Engineer: The target is the Tat (twin-arginine translocation) pathway signal sequence: MPSTRRRFLVQTSSLGGLALLAGCAGLNADTPTIATLEIALENATEDAHIFHIAVETADGLGQWDSREVPPETREVVEREPDAEYDSVVIHGVVDEQTTRGEILDMDGTDRTEICPRIIFQYNTGSDPTILQSSDIRC

The starting antibody Fv, numbered sequentially along each chain, is: VH: QVQLQESGPGLVKPSETLSLTCAVSGHSISSLGLWGWIRQPPGRGLEWIGSIRYTGTTYTNPSLKSRATISVDTSKNQFSLKLNSVTAADTAVYYCARLGRLAWDEEYWGQGTLVTVSS VL: DIQLTQSPSFLSASVGDRVTIICRASQGISWFLAWYQQKPGKAPKLLIYADFILQSGVPSRFSGSGSGTEFTLTISSLQPEDFATYYCQQHYSFPFTFGQGTKVEIK

Predicted structure:
Amino acid sequence: MPSTRRRFLVQTSSLGGLALLAGCAGLNADTPTIATLEIALENATEDAHIFHIAVETADGLGQWDSREVPPETREVVEREPDAEYDSVVIHGVVDEQTTRGEILDMDGTDRTEICPRIIFQYNTGSDPTILQSSDIRC
Amino acid sequence: QVQLQESGPGLVKPSETLSLTCAVSGHSISSLGLWGWIRQPPGRGLEWIGSIRYTGTTYTNPSLKSRATISVDTSKNQFSLKLNSVTAADTAVYYCARLGRLAWDEEYWGQGTLVTVSS
Amino acid sequence: DIQLTQSPSFLSASVGDRVTIICRASQGISWFLAWYQQKPGKAPKLLIYADFILQSGVPSRFSGSGSGTEFTLTISSLQPEDFATYYCQQHYSFPFTFGQGTKVEIK
């Protein structure tokens, strides 16, 4: 059971300031879609743990997937949500602790599709985290 | 501060066993991590020999698996390499290291020790 | 086993140049590639882990990118202390393997 009362450790948009204009919301028709979402489940502890993940889109929360990950190893899971990136949330649970991550379009390019890469790590003495790689290229 | 130090004979005769020990200070070997051996022939590239976890679980390069044995002694905070039936092709600088596998794993290397295989 | 092939094997460059080194994997390794710098007589020094995670104390002129089978180390403005041999290494699966190295020399 996680004991922290801080907000979950999720990667937030580096554009959290007012740089995002209201007009950006009107660009949803041109918003890149996620072709492939790659999630690395990293168990940085001494014990095996079951990692649970689900991908939420505008259509709702997807099916949960559960993977037992041995100590000091990783397992990679792929999804093809075919959804606009800003409608996608990754939900994670490990050792009864929850985390979530939103998908970022890291540099606002003219891409029609992006292929985000996610690390969902559980480490001894820390809350679980979800982080996104800055490389979104397919 | 963490230090890894290789020790062992610098000269080994052909057909004999190369034996090296890595002493770890400033960090407990009885912890998560991969404790590894890497070698580099003079003027050549790097070759991973193998790694061991403090529990005794080993991973060995298939090219060396028949000849290489890696062991750990947690009471001495050390791990070791034995390489049997050496030839001149085994002449190299041998490094011990704590190798990373997962994101943000800490990595430490010894300074290396040259082992020459010669009559 | 996953083979890593670096290109070029050798390059000559001047201080201030942008340098790009490519590492190609024989099969997909996601983004689990590290970059090392090695100077003569010294142990390899880890620069970048998991494709883009810059190690503490490594200058920001070093960067990594790539995924799958092709990865790039970039030095945005080469400095005198950057003349060295660079190795990629995959940490996706055992056995861990290294590229053959790229020697960067002063022009």
């Amino acid at each position: 059971m996680p004991s922290t009362r801080r907000r979950f450790l999720v990667q937030t948009s580096s554009l959290g300031g007012l740089a995002l204009l209201a007009g950006c919301a009107g660009l949803n028709a041109d918003t890149p879609t996620i072709a492939t979402l790659e999630i690395a489940l990293e168990n940085a502890t001494e014990d095996a743990h079951i990692f649970h993940i689900a991908v939420e889109t505008a259509d709702g929360l997807g099916q949960w997937d559960s993977r037992e990950v041995p100590p000091e190893t990783r397992e990679v899971v792929e999804r093809e949500p075919d959804a606009e990136y800003d409608s996608v949330v990754i939900h994670g649970v490990v050792d009864e602790q929850t985390t979530r991550g939103e998908i970022l379009d890291m540099d606002g390019t003219d891409r029609t599709e992006i292929c985000p890469r996610i690390i969902f790590q559980y480490n001894t003495g820390s809350d679980p985290t979800i982080l996104q790689s800055s490389d979104i290229r397919c | 501060q963490v230090q890894l130090q290789e020790s062992g004979p610098g000269l080994v005769k052909p057909s004999e066993t190369l034996s090296l020990t890595c002493a770890v200070s400033g960090h407990s070997i009885s912890s998560l991590g991969l404790w590894g051996w890497i070698r580099q022939p003079p003027g050549r590239g790097l070759e991973w020999i193998g790694s061991i976890r403090y529990t005794g679980t080993t991973y060995t390069n298939p090219s060396l698996k028949s000849r290489a044995t890696i062991s750990v002694d947690t009471s001495k905070n050390q791990f070791s390499l034995k390489l049997n039936s050496v030839t001149a092709a085994d002449t190299a600088v041998y490094y011990c290291a704590r190798l990373g596998r997962l994101a943000w794993d800490e990595e430490y290397w010894g300074q290396g020790t040259l082992v020459t295989v010669s009559s | 086993d996953i083979q890593l092939t670096q290109s070029p094997s050798f390059l000559s460059a001047s201080v201030g140049d942008r340098v790009t080194i490519i590492c190609r994997a024989s099969q997909g390794i996601s983004w689990f590639l590290a970059w090392y710098q090695q100077k003569p007589g010294k142990a390899p020094k880890l620069l970048i882990y998991a494709d883009f995670i810059l190690q503490s104390g490594v200058p920001s002129r070093f960067s990594g990118s790539g995924s799958g089978t092709e990865f790039t180390l970039t030095i945005s403005s080469l400095q005198p202390e950057d003349f060295a041999t660079y190795y990629c290494q995959q940490h996706y699966s055992f056995p861990f393997t290294f590229g053959q190295g790229t020697k960067v020399e002063i022009k």

Analyst: All structures and binding effects here are computed, not measured, and may be mistaken.

Engineer: If we make heavy L102->M + light Y92->D, do we lose affinity?

Analyst: Yes, predicted affinity falls. Heavy L102 in CDR-H3 nestles against target E42, A44 and E72 to R74, while light Y92 only grazes target R74. Flexible methionine may fit less snugly, but the variant has no reliable pose to check.

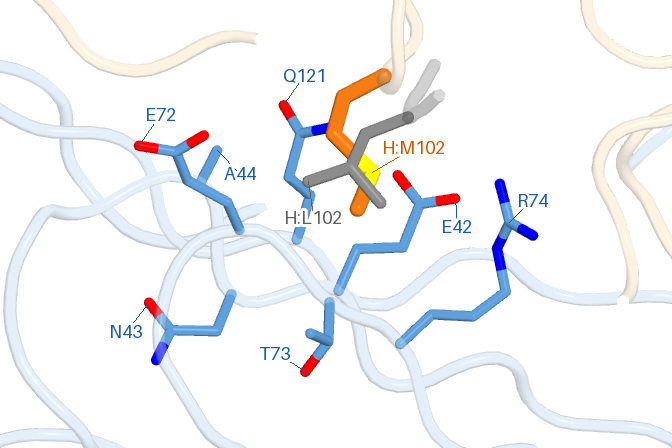
Heavy L102->M overlaid on the parent pose near target E42, A44 and R74, with the old side chain gray, the new orange and the target blue. Here and below, any dashes link polar atoms that lie close in one sampled model; the description keeps to bonds found in a majority of the models.

Engineer: Does heavy R101->K + light W31->F favour binding or disfavour it?

Analyst: The prediction disfavours it. Heavy R101 hydrogen-bonds to target R74 through the backbone, and light W31 in CDR-L1 covers target E38, A40 and R117 to I119. A smaller ring may cover less, though the variant's placement is uncertain.

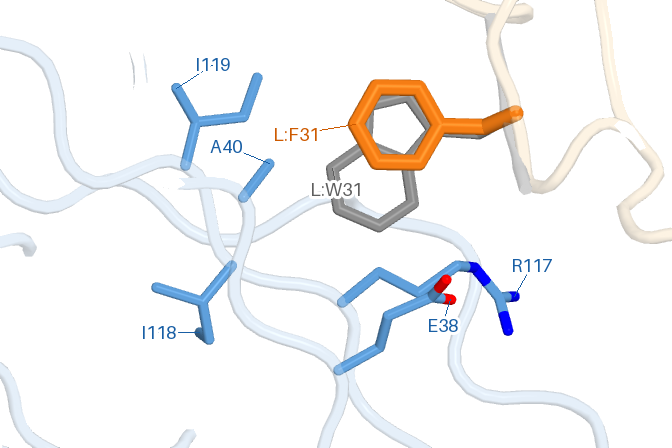
Light W31->F overlaid on the parent pose near target E38, A40 and R117.

Engineer: Does heavy L32->F + heavy L102->N hurt binding?

Analyst: Yes, it is predicted to hurt. Heavy L32 in CDR-H1 rests against target T45, E46 and E72. Polar asparagine could weaken the packing at heavy 102, but no dependable pose emerges, and either mutation could be responsible.

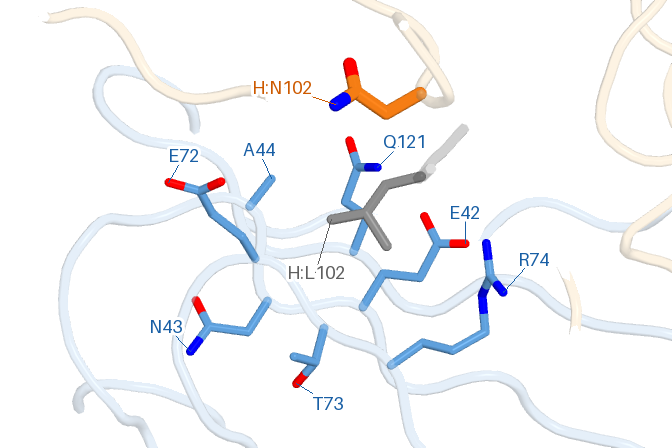
Heavy L102->N overlaid on the parent pose near target E42, A44 and R74.

Engineer: With heavy Y54->W + light S30->G, do we lose affinity?

Analyst: Yes, modelled affinity drops. Heavy Y54 in CDR-H2 hydrogen-bonds to target E46, and tryptophan lacks its hydroxyl. Light S30 hardly reaches target E38. The new contacts cannot be modelled confidently.

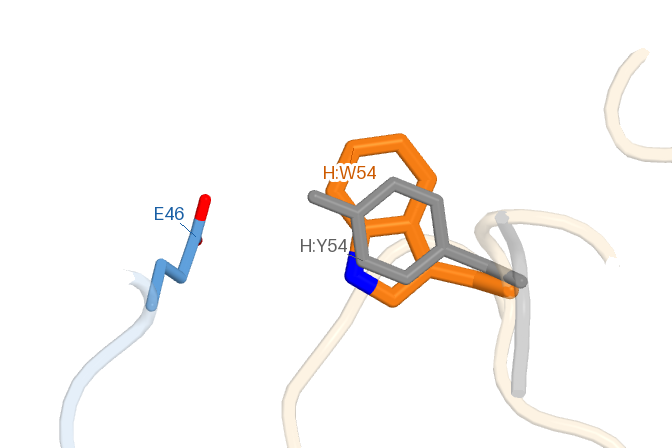
Heavy Y54->W overlaid on the parent pose beside target E46.

Engineer: Does heavy W104->L + light S30->Y favour binding or disfavour it?

Analyst: It strongly favours predicted binding, and this becomes the parent sequence. Light Y30 reaches much farther than serine, lying against target E38, V76 and E78 and hydrogen-bonding to E78. Heavy L104 only brushes target Q121 and L131, where tryptophan packed. The tyrosine plausibly adds useful surface, though this step cannot separate the mutations.

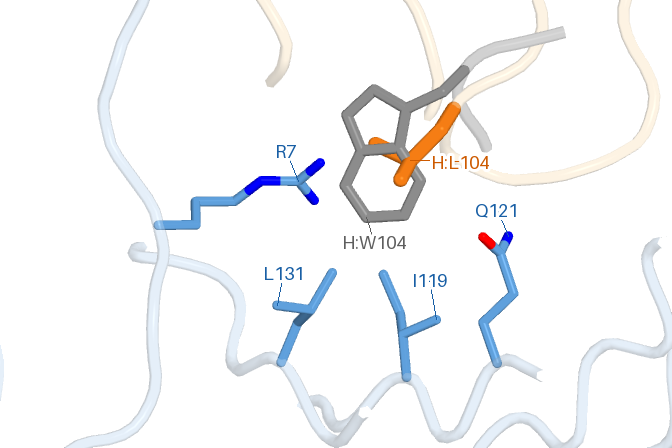
Heavy W104->L beside target Q121 and L131.

Engineer: Does light Y30->K + light F52->N hurt binding?

Analyst: Yes, computed binding weakens. Light K30 forms a salt bridge with target E38 and still touches V76, but loses E78. In CDR-L2, light N52 replaces ring packing on target S133 with hydrogen bonds to S133 and S134. These polar gains may not repay the loss of aromatic surface.

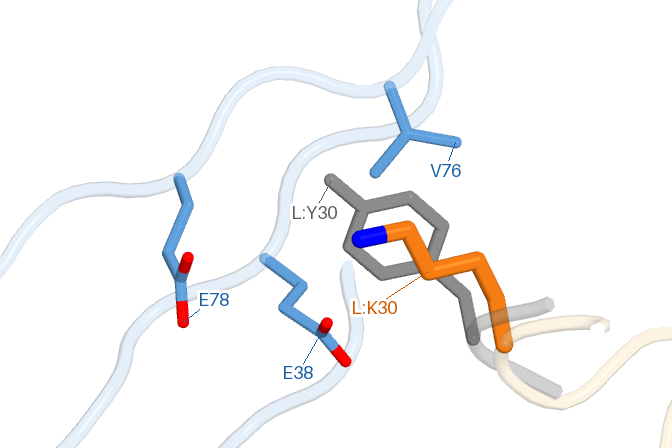
Light Y30->K near target E38, V76 and E78.

Engineer: If we make heavy R53->Q + heavy Y54->N, do we lose affinity?

Analyst: Yes, predicted affinity falls sharply. Heavy R53's salt bridge and packing with target E72 give way to a neutral hydrogen bond. Heavy N54 scarcely reaches target E46, which tyrosine both bonded and packed against. This acidic patch seems to need longer side chains, a positive charge, or both.

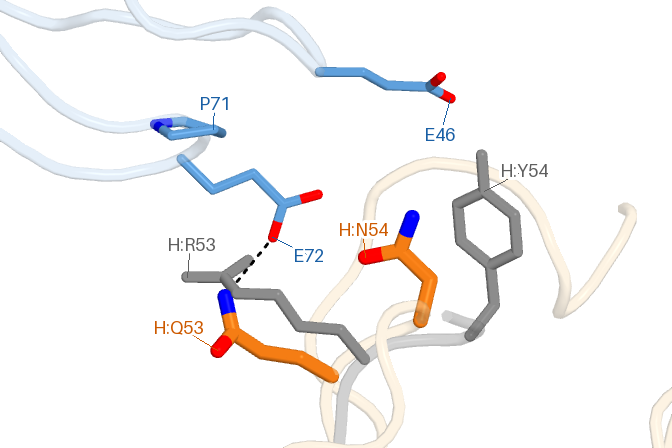
Heavy R53->Q + heavy Y54->N near target E46 and E72.

Engineer: Does light Y30->S + light F32->Y favour binding or disfavour it?

Analyst: The prediction heavily disfavours it. Light S30 hydrogen-bonds to target E38, and light Y32 to target E42 while staying against R74. Both positions let go of target V76, however, suggesting that covering this hydrophobic residue is worth more than the new bonds.

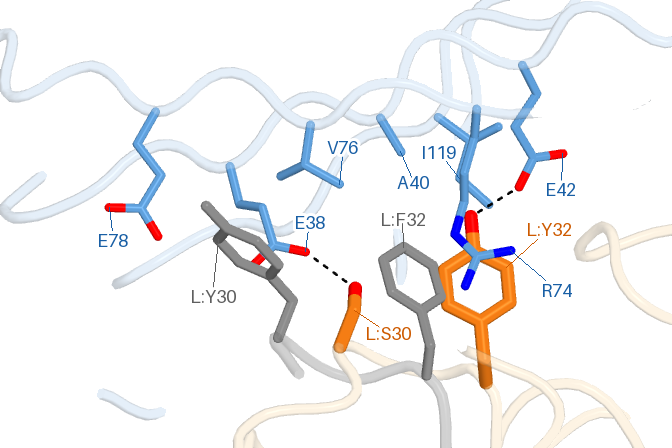
Light F32->Y + light Y30->S near target E38, E42, R74 and V76.

Engineer: Does heavy Y54->R + heavy A103->K hurt binding?

Analyst: Yes, predicted binding suffers badly, with no trustworthy pose. Positive charges look attractive near target E46 and E42. But heavy A103 sits close in, with a backbone hydrogen bond to target E42 and contact with I119, so lysine may not fit. Tyrosine's ring is also gone from heavy 54.

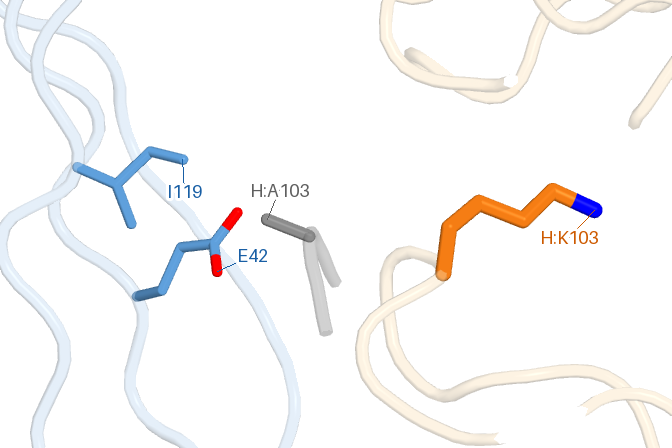
Heavy A103->K overlaid on the parent pose near target E42 and I119.

Engineer: With light F52->S + light I53->F, do we lose affinity?

Analyst: No, we gain predicted affinity, and the parent sequence takes both. Light S52 hydrogen-bonds to target S133. Light 53, whose isoleucine touched target R7, now spreads a ring across target I119 and L131 to S133. The pose shifts, and light framework G66 regains a backbone bond to target D135. Moving the ring along probably gives it a more hydrophobic seat.

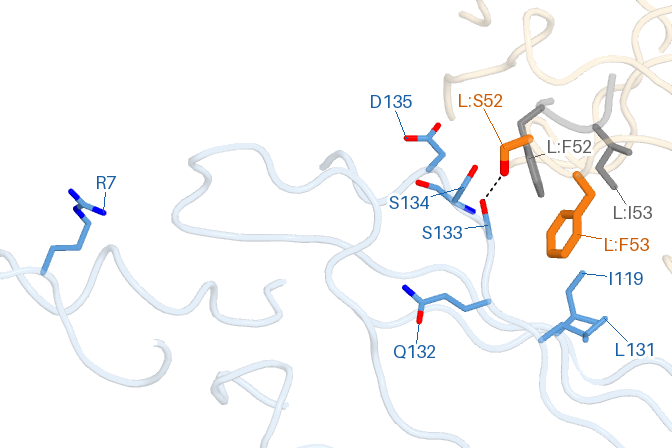
Light I53->F + light F52->S near target I119, L131 and S133.

Engineer: Does heavy L32->R + light Y92->D favour binding or disfavour it?

Analyst: It favours modelled binding, and both join the parent sequence. Heavy R32 keeps leucine's contacts and adds target A44. Its charge may suit nearby target E46 and E72, although no salt bridge appears. Light D92, like tyrosine, only skims target R74. The gain comes despite light Y30 losing its contact with target E38 and its bond to E78.

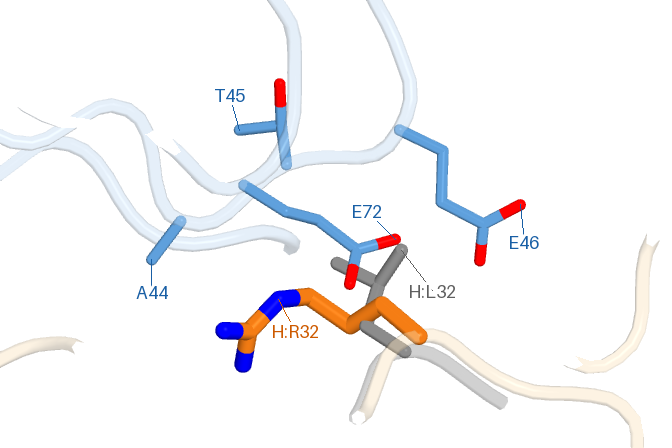
Heavy L32->R near target A44, T45, E46 and E72.

Engineer: Does heavy Y54->H + heavy L104->N hurt binding?

Analyst: No, predicted binding is essentially unchanged, and the parent sequence stays. Heavy H54 preserves the hydrogen bond to target E46, which may be what counts there. Heavy N104 gives up leucine's packing on target L131 at little apparent cost.

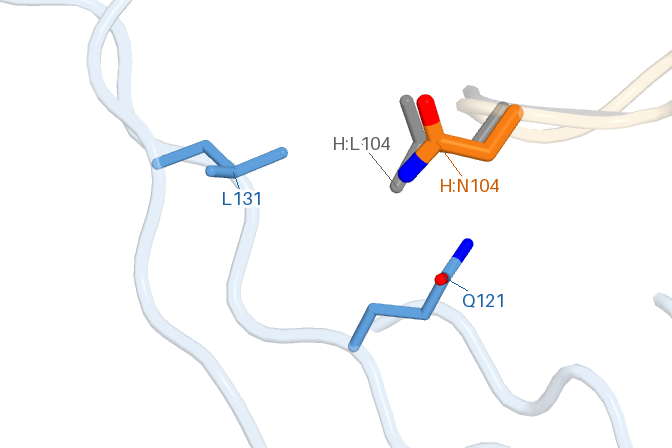
Heavy L104->N beside target Q121 and L131.

Engineer: If we make light Y30->S + light S52->F, do we lose affinity?

Analyst: Yes, computed affinity drops steeply. Light S30 leaves target V76 and finds no lasting contact. Light F52 trades the hydrogen bond to target S133 for packing on I119 and S133, while light F53 loses S133. The adjacent rings may compete for that surface.

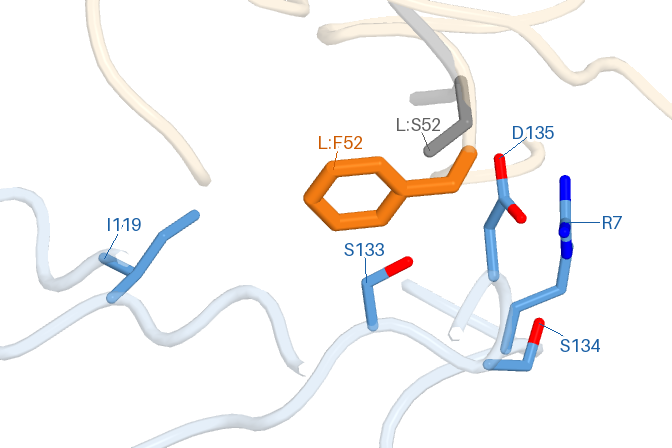
Light S52->F near target I119 and S133.

Engineer: Does heavy T55->S + heavy L104->N favour binding or disfavour it?

Analyst: Neither, it seems from the prediction, so neither is kept. Heavy 55 makes no consistent target contact with either residue. Heavy N104 again loosens contact with target L131, supporting the idea that this position contributes little.

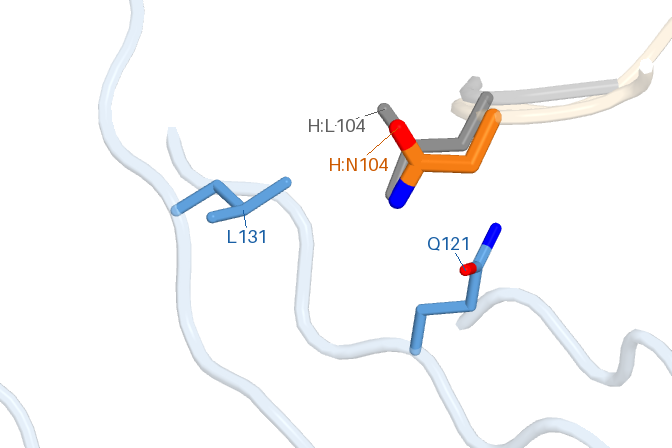
Heavy L104->N next to target Q121 and L131.

Engineer: Does heavy R32->G + light S52->F hurt binding?

Analyst: Yes, the predicted loss is large. Glycine abandons target A44 to E46 and E72, and heavy Y54 loses its bond to E46. Light F52 lies against target S133 and D135, but serine's hydrogen bond disappears, as does light G66's to D135. Either mutation could account for the damage.

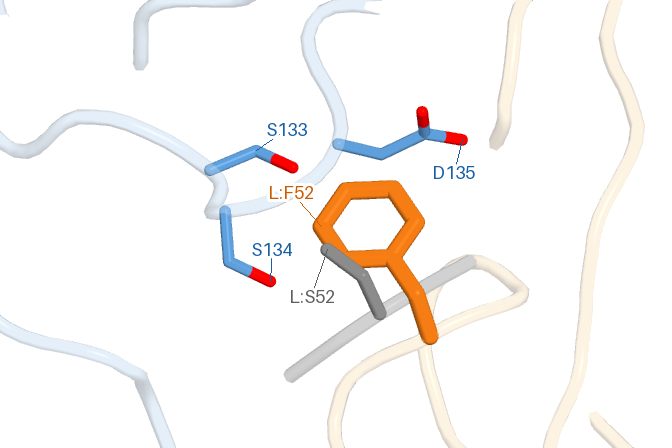
Light S52->F near target S133 and D135.

Engineer: Which design comes out best?

Analyst: The one carrying heavy L32->R + heavy W104->L + light S30->Y + light F52->S + light I53->F + light Y92->D. It has a confidently modelled interface and far better predicted binding than the start: VH: QVQLQESGPGLVKPSETLSLTCAVSGHSISSRGLWGWIRQPPGRGLEWIGSIRYTGTTYTNPSLKSRATISVDTSKNQFSLKLNSVTAADTAVYYCARLGRLALDEEYWGQGTLVTVSS VL: DIQLTQSPSFLSASVGDRVTIICRASQGIYWFLAWYQQKPGKAPKLLIYADSFLQSGVPSRFSGSGSGTEFTLTISSLQPEDFATYYCQQHDSFPFTFGQGTKVEIK

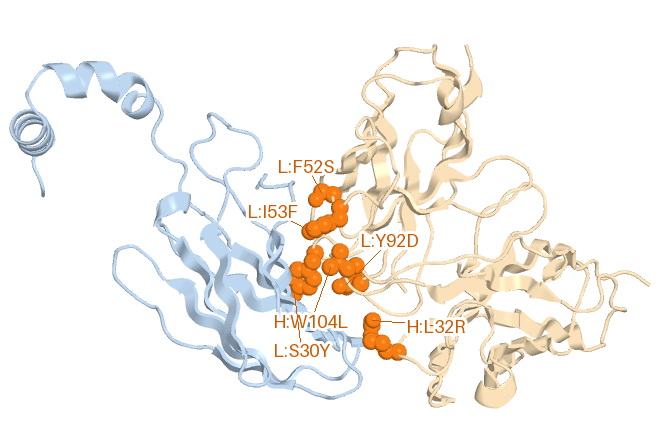
The whole final complex, with the target pale blue, the binder pale orange and the changed side chains as orange spheres.

Engineer: What does this target want from a binder?

Analyst: With the caveat that mutations come in pairs, the predictions favour arginines at heavy 32 and 53 by target E46 and E72, and a hydrogen-bonding ring at heavy 54. They favour leucine at heavy 102 and small alanine at heavy 103, close against target E42. Aromatics at light 30, 31 and 32 cover target V76, A40 and R117, while serine at light 52 beside phenylalanine at light 53 suits target S133 and I119.

Heavy 55 and 104 appear tolerant of the small polar residues tried. The predictions argue against stripping the side chain from heavy 32, enlarging heavy 103, placing phenylalanines at both light 52 and 53, or trading the CDR-L1 rings' packing for extra polar bonds.